# Fitting a minibinder to a methionine sulfoxide reductase

At this site on peptide-methionine (S)-S-oxide reductase from Flavobacterium, aromatic rings and sulfur-bearing side chains lie among charged and polar groups. A binder must cover the oily patches without leaving polar neighbors short of partners. No binding was measured: all structures and outcomes here come from a structure prediction model.

Target: MDTTIKKAGFGGGCHWCTEAVFASLKGVVSVAQGWIAGSGENDSFSEGVVIEYDTQTINLQTLIAVHLYTHSATSLHSMRGKYRSAIYTFNDEDIALGESAIAELQNNFEDAIITKVLPFSEFTLSKEEQLNYYYSDTQRPFCETYINPKLRVILKQFADVADDAKLQHLKSMRYI

Starting minibinder, 63 residues: SEELYEIVKLIAHEFYKAVENGDEEEAKEALEEMKKLVDDSEFAKKQFEAMYEYWKRKFRRRR

Here is the predicted structure of the unmutated complex.
Amino acid sequence: MDTTIKKAGFGGGCHWCTEAVFASLKGVVSVAQGWIAGSGENDSFSEGVVIEYDTQTINLQTLIAVHLYTHSATSLHSMRGKYRSAIYTFNDEDIALGESAIAELQNNFEDAIITKVLPFSEFTLSKEEQLNYYYSDTQRPFCETYINPKLRVILKQFADVADDAKLQHLKSMRYI
Amino acid sequence: SEELYEIVKLIAHEFYKAVENGDEEEAKEALEEMKKLVDDSEFAKKQFEAMYEYWKRKFRRRR
């Protein structure tokens, strides 16, 4: 009777960043950081995460919004081969949900969203020493420079689903 | 630009991952990629300088 827990995959930025973003949300019960593949022309492994989430606490549309606002979802930059911008679905119903969520969010972006909705194919977990990168030491240079700004987007724009206990270290910082 | 900022971030990610793995040559390659951007972005220049000092600390003489 685990029909309230669903899976989704996300890629588009570095998987340290993506891992931290989803690990900071209420209702996300697990985050697996690694390399994820779709099919056809998208069958190469690319940095990403697979999450499990409690549908009674957070829905796919909200997870997609968080993802689009925390990576460069409108940029076809030169490194997209390693950092494919995608949402990976584990069932057919979520394909339509994902495409509809992106279409609804397009009005919030001045440029076209290039994030793809792709059926999941395969996932390889990162080495143990790479897992939980942000929360194992939030003061690393990469965490402070590149991850904290994304987590502040969560606190500002997604406060209702932000995990306050995990983000307390950013809420107590003074900004002038 | 936003695209340039994203490229800088991803090069930094590859750099710090290489350092975590003890891969000095891969870390140096990422550092050289960042160096190519320093004339195009003050942010890239600051990141290159921070990464270069970090690389020296991890792979060169310790004081």

Each round makes substitutions in the binder and compares the result with the parent, the best design so far.

## Round 1

E6, in binder helix 1, lies against target S72 and H77 and hydrogen-bonds to S72. What does the shorter acid of E6D do?

Prediction: Expected affinity holds steady, and the parent stays. D6 adds a hydrogen bond to target H77 and a salt bridge to R80, while packing elsewhere shifts both ways. Either acid appears to suit this polar spot.

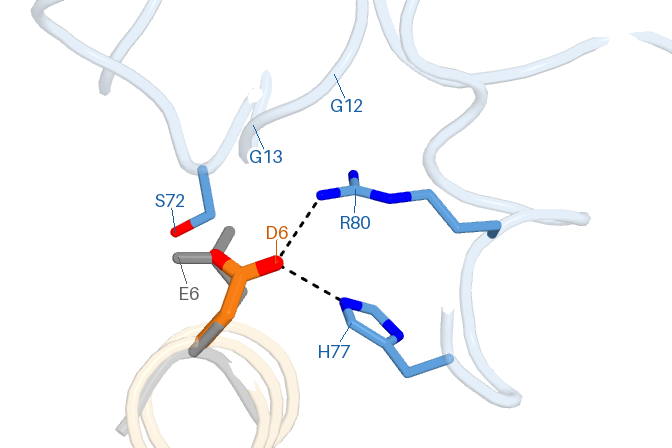
E6D beside target S72, H77 and R80, with the old side chain gray, the new one orange and target residues blue. In every panel, a dashed line is a polar contact in that particular model; the text goes by what most predictions agree on, which may be fewer bonds.

## Round 2

Besides E6, take K17, which contacts target H15, W16 and E47, and helix 3's Q47, which hydrogen-bonds to target Y146. How does E6P+K17R+Q47Y fare?

Prediction: The trio is predicted to destabilize the complex severely and is dropped. No reliable binding arrangement emerges. Proline may disrupt helix 1, but its effect is not isolated.

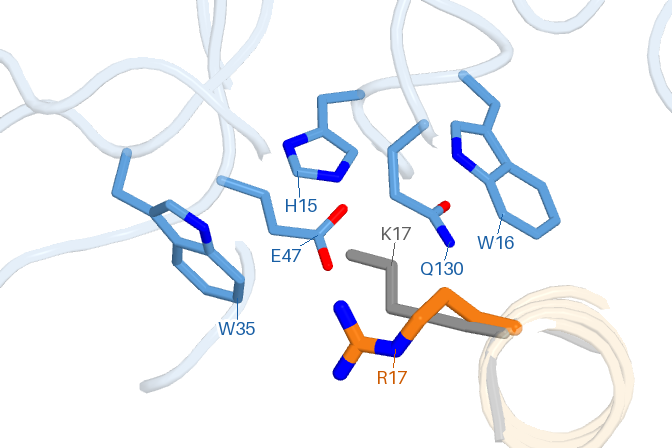
K17R near target H15, W16 and E47, with the variant superimposed on the parent's pose.

## Round 3

E14, in helix 1, forms a salt bridge with target K82 and a hydrogen bond with Y83. What follows from E14Q?

Prediction: Modelled binding barely changes, so E14 remains. Glutamine keeps only the hydrogen bond, suggesting that the salt bridge contributes little.

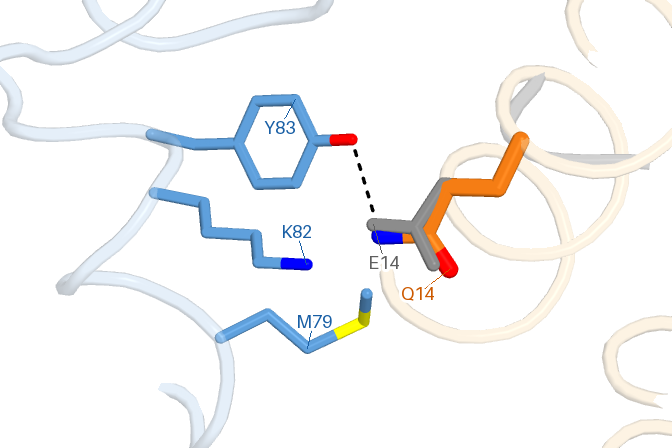
E14Q with target M79, K82 and Y83.

## Round 4

K17 hydrogen-bonds to target H15, rests on W16 and pairs with the charge of E47. What does K17R do alone?

Prediction: The complex is predicted to be about as stable, and the parent stands. Arginine retains the target W16 and E47 contacts, trading the H15 bond for packing on W35. By itself, it cannot explain round 2.

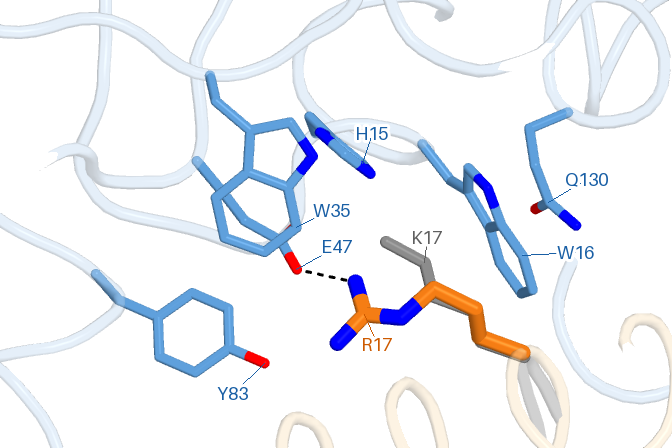
K17R among target H15, W16, W35 and E47.

## Round 5

E20, in helix 1, only grazes target W16, Q130, Y133 and R140. What is the effect of E20V?

Prediction: Valine is expected to enhance affinity, and this variant becomes the parent. V20 packs against target W16, E129 and Q130, and the backbone of binder K17 gains a hydrogen bond to Q130. A compact nonpolar group probably suits the tryptophan better than an acid, which may also have been repelled by target E129.

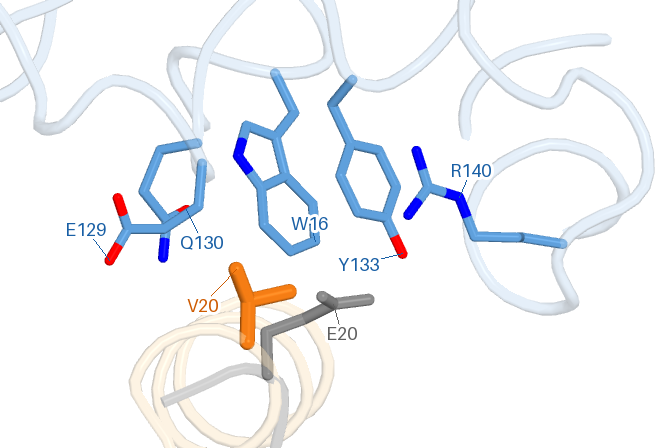
E20V near target W16, E129 and Q130.

## Round 6

In helix 1, K9 lies on target F142 and Y146, near positively charged K150. K17 contacts target H15, W16, E47 and Q130, and N21 hydrogen-bonds to Q130. What comes of K9M+K17Q+N21D?

Prediction: Together they are predicted to boost binding, and all are carried forward. M9 keeps the aromatic contacts, reaches target C14 and removes the like-charge pairing. Q17 replaces the salt bridge to target E47 with a hydrogen bond. D21 still bonds to target Q130, though its charge sits near E129. Methionine in a nonpolar patch is a plausible source of the gain, but no substitution is tested separately.

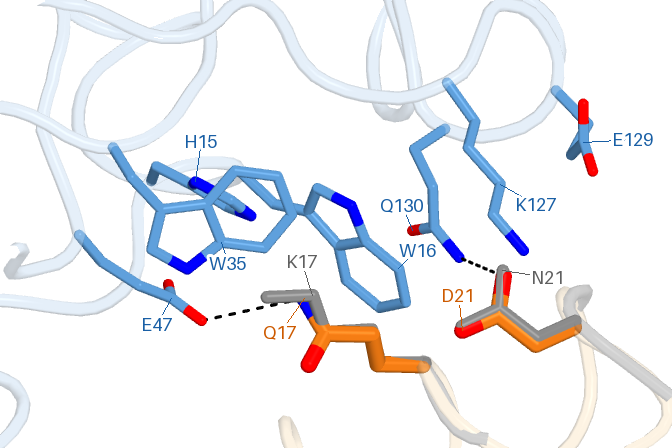
K17Q and N21D with target H15, W16, E47, E129 and Q130.

## Round 7

V8, in helix 1, only brushes target Y146. How does the similarly shaped but polar V8T compare?

Prediction: Computed affinity is about level, and V8 stays. Threonine is equally peripheral, so its hydroxyl probably has little to gain or disturb.

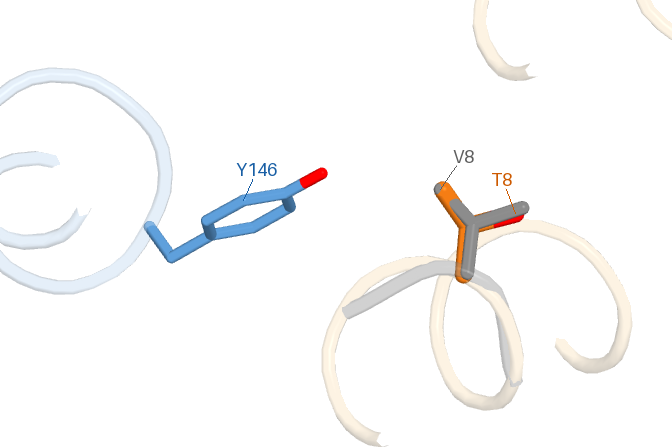
V8T beside target Y146.

## Round 8

E6 still sits against target S72 and H77. What happens when E6R reverses its charge?

Prediction: E6R is expected to reduce affinity and is set aside. Arginine hydrogen-bonds to target S72 and S75, but binder E3 and I7 lose target H77, and M9 loses C14. Since aspartate was tolerated, the bulk or positive charge may unsettle this end of the helix.

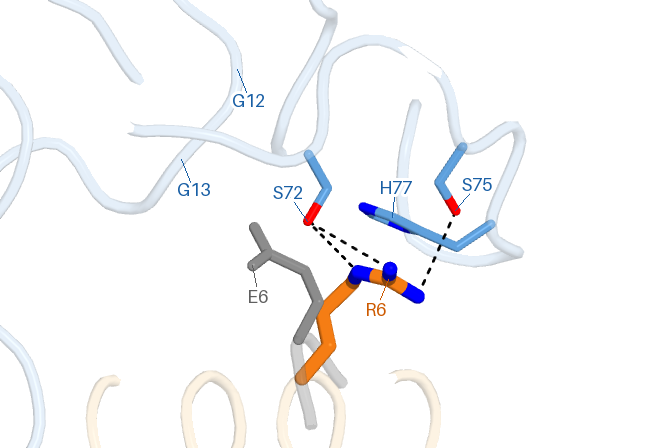
E6R near target S72, S75 and H77.

## Round 9

Y16, in helix 1, packs against target W16 and F142. What does removing its hydroxyl through Y16F do?

Prediction: No real change in binding is predicted, and tyrosine is retained. Phenylalanine makes the same contacts, implying that the ring does the work.

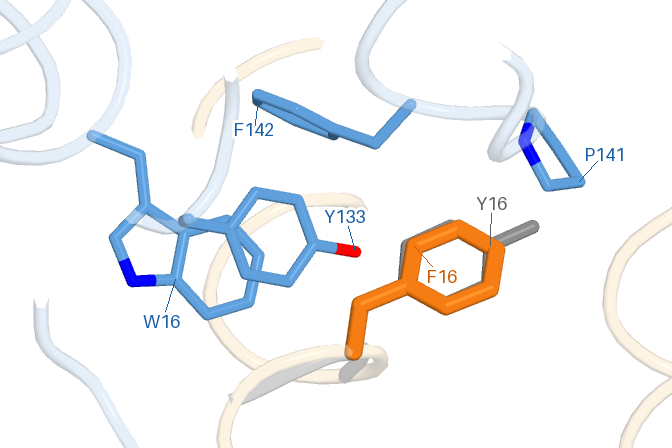
Y16F with target W16, Y133, P141 and F142.

## Round 10

Unlike Y16, neither D39 in helix 2 nor K56 in helix 3 touches the target consistently. How does Y16F+D39G+K56R perform?

Prediction: Predicted stability is much the same, leaving the parent in place. F16 again meets target W16 and F142, while G39 and R56 make no lasting contact, which likely explains the indifference.

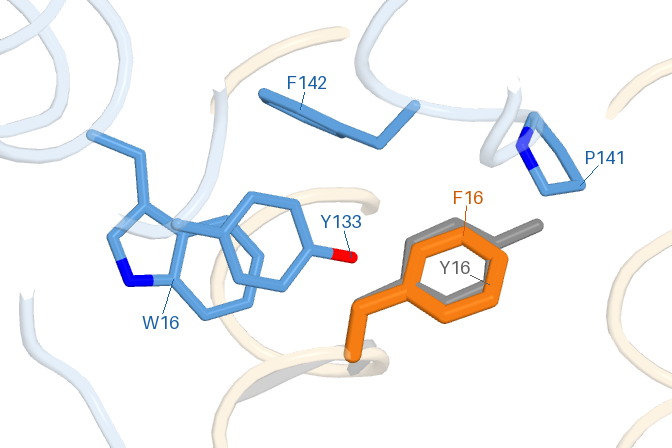
Y16F near target W16 and F142.

## Round 11

Along helix 1, E3 rests on target H77, L10 on C14, M79 and Y83, and Y16 on W16 and F142. What results from E3A+L10R+Y16D?

Prediction: Predicted affinity falls sharply, and the variant is discarded. A3 loses contact. R10 touches target M79 and K82 but leaves C14 and Y83, while D16 gives up F142 and hydrogen-bonds to Y133. Placing charges on two nonpolar patches is probably costly, though the blame cannot be divided.

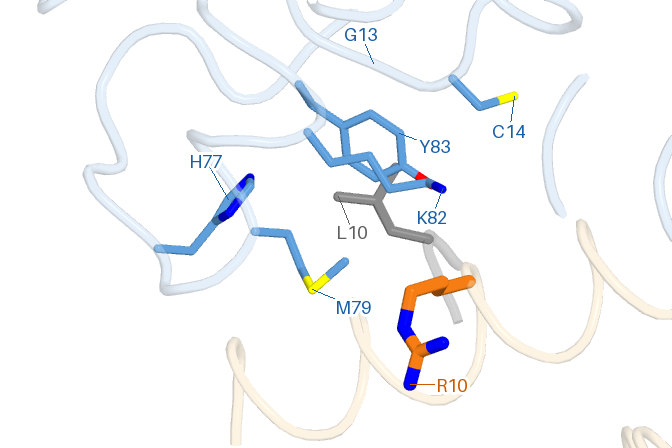
L10R with target C14, M79, K82 and Y83.

## Round 12

I11, in helix 1, leans on target M79. What does the smaller, more polar I11T do?

Prediction: Affinity is expected to stay similar, and I11 is kept. Threonine scarcely reaches target M79, so this contact seems minor.

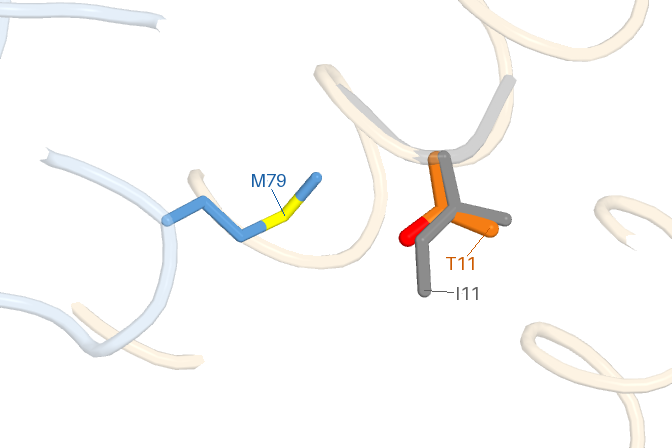
I11T beside target M79.

## Round 13

A12, in helix 1, nestles against target F142 and Y146. E14 engages target K82 and Y83, and helix 3's F43 covers T145 and Y146. What about A12K+E14H+F43L?

Prediction: This set is predicted to diminish binding and is not adopted. K12 touches only target F142, H14 hardly reaches its partners, and L43 has no steady contact. Thinner packing around target Y146 may be responsible, but any of the three could contribute.

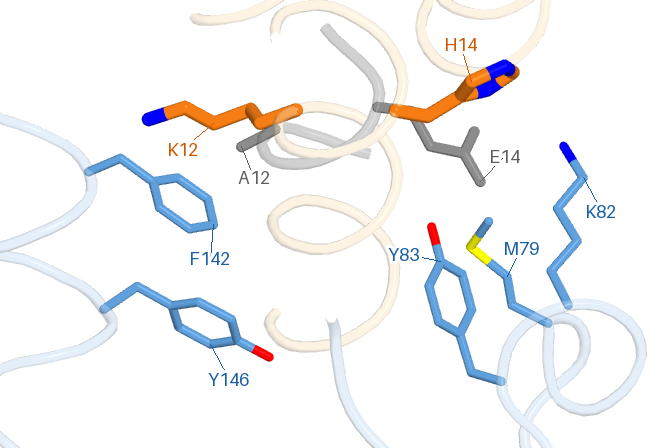
E14H and A12K with target K82, Y83, F142 and Y146.

## Round 14

H13, midway along helix 1, sits among target C14, W16, Y83 and F142 and hydrogen-bonds to E47. What does H13R do?

Prediction: Predicted affinity falls, so histidine stays. Arginine gains a salt bridge to target E47 and a hydrogen bond to Y83, but brings its charge near K82. Binder M9, I11 and E14 each lose a packing contact. The compact ring probably fits this enclosed space better than a long cation.

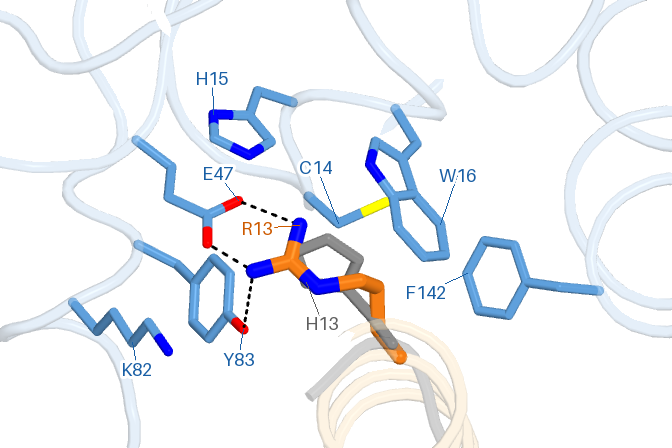
H13R amid target C14, W16, E47, K82, Y83 and F142.

## Round 15

E3, near the start of helix 1, touches target H77. How does the nonpolar E3I fare?

Prediction: Modelled binding is essentially unaffected, and the parent continues. Isoleucine only skims target S75 and H77, suggesting that this edge position matters little.

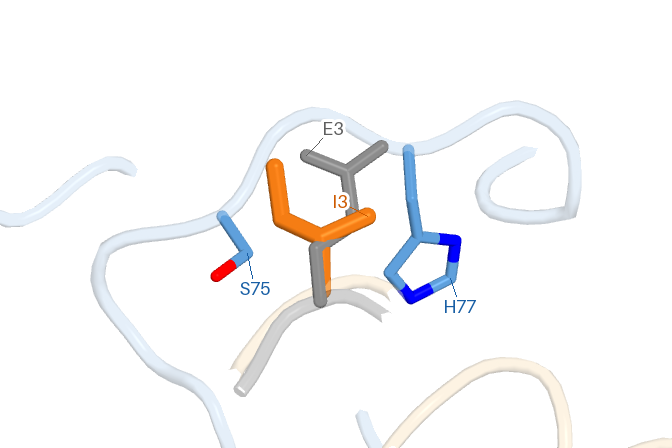
E3I near target S75 and H77.

## Round 16

E6 contacts target S72 and H77, and A12 meets F142 and Y146. Q17 rests on target W16 and hydrogen-bonds to H15, E47 and Q130. What does E6N+A12N+Q17D bring?

Prediction: The combination is expected to reduce affinity greatly and is dropped. N12 adds a hydrogen bond to target Y146, but N6 loses H77 and D17 loses its bonds to H15 and E47. An acid near target E47 and a larger polar group against the aromatic rings are both plausible liabilities, neither tested alone.

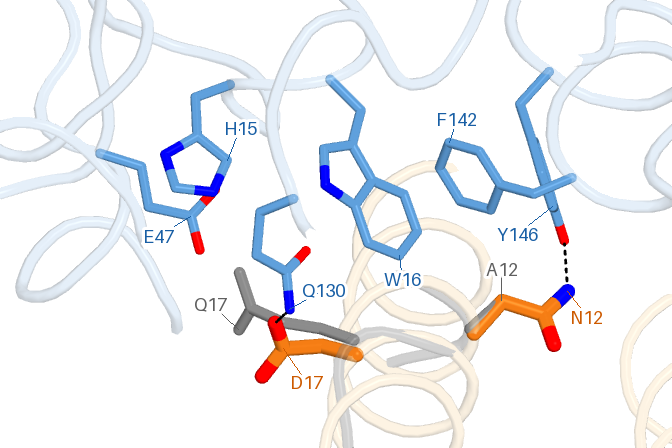
Q17D and A12N with target H15, W16, E47, F142 and Y146.

## What this target wants

The best design combines E20V with K9M+K17Q+N21D. It has a confidently modelled interface and is predicted to bind better than the start.

Final sequence: SEELYEIVMLIAHEFYQAVVDGDEEEAKEALEEMKKLVDDSEFAKKQFEAMYEYWKRKFRRRR

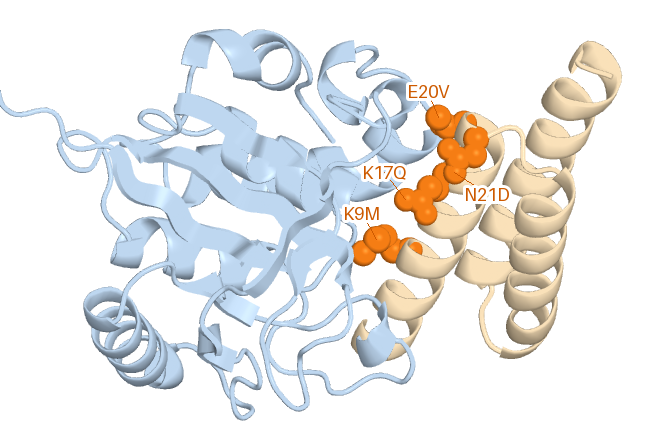
The final complex, with the target pale blue, the binder pale orange and side chains that differ from the start as orange spheres.

The predictions favor a first helix that lays nonpolar side chains on the target's rings and sulfur-bearing residues. The clearest case is valine at binder position 20, against target W16. Position 16 takes either tyrosine or phenylalanine. M9, L10, a small A12 and helix 3's F43 cover target C14, M79, Y83, F142 and Y146, though their support comes only from combined substitutions.

Among polar binder positions, the predictions favor histidine at 13, an acid at 6 and a partner for target E47 at 17, such as glutamine. Positions 3, 8, 11 and 14 each tolerate the single substitution tried there.

Avoid arginine at 6 or 13, where new polar bonds come with lost packing and weaker predicted binding. On less direct evidence, also avoid proline in helix 1, charges at 10 or 16, larger polar residues at 12 and an acid at 17.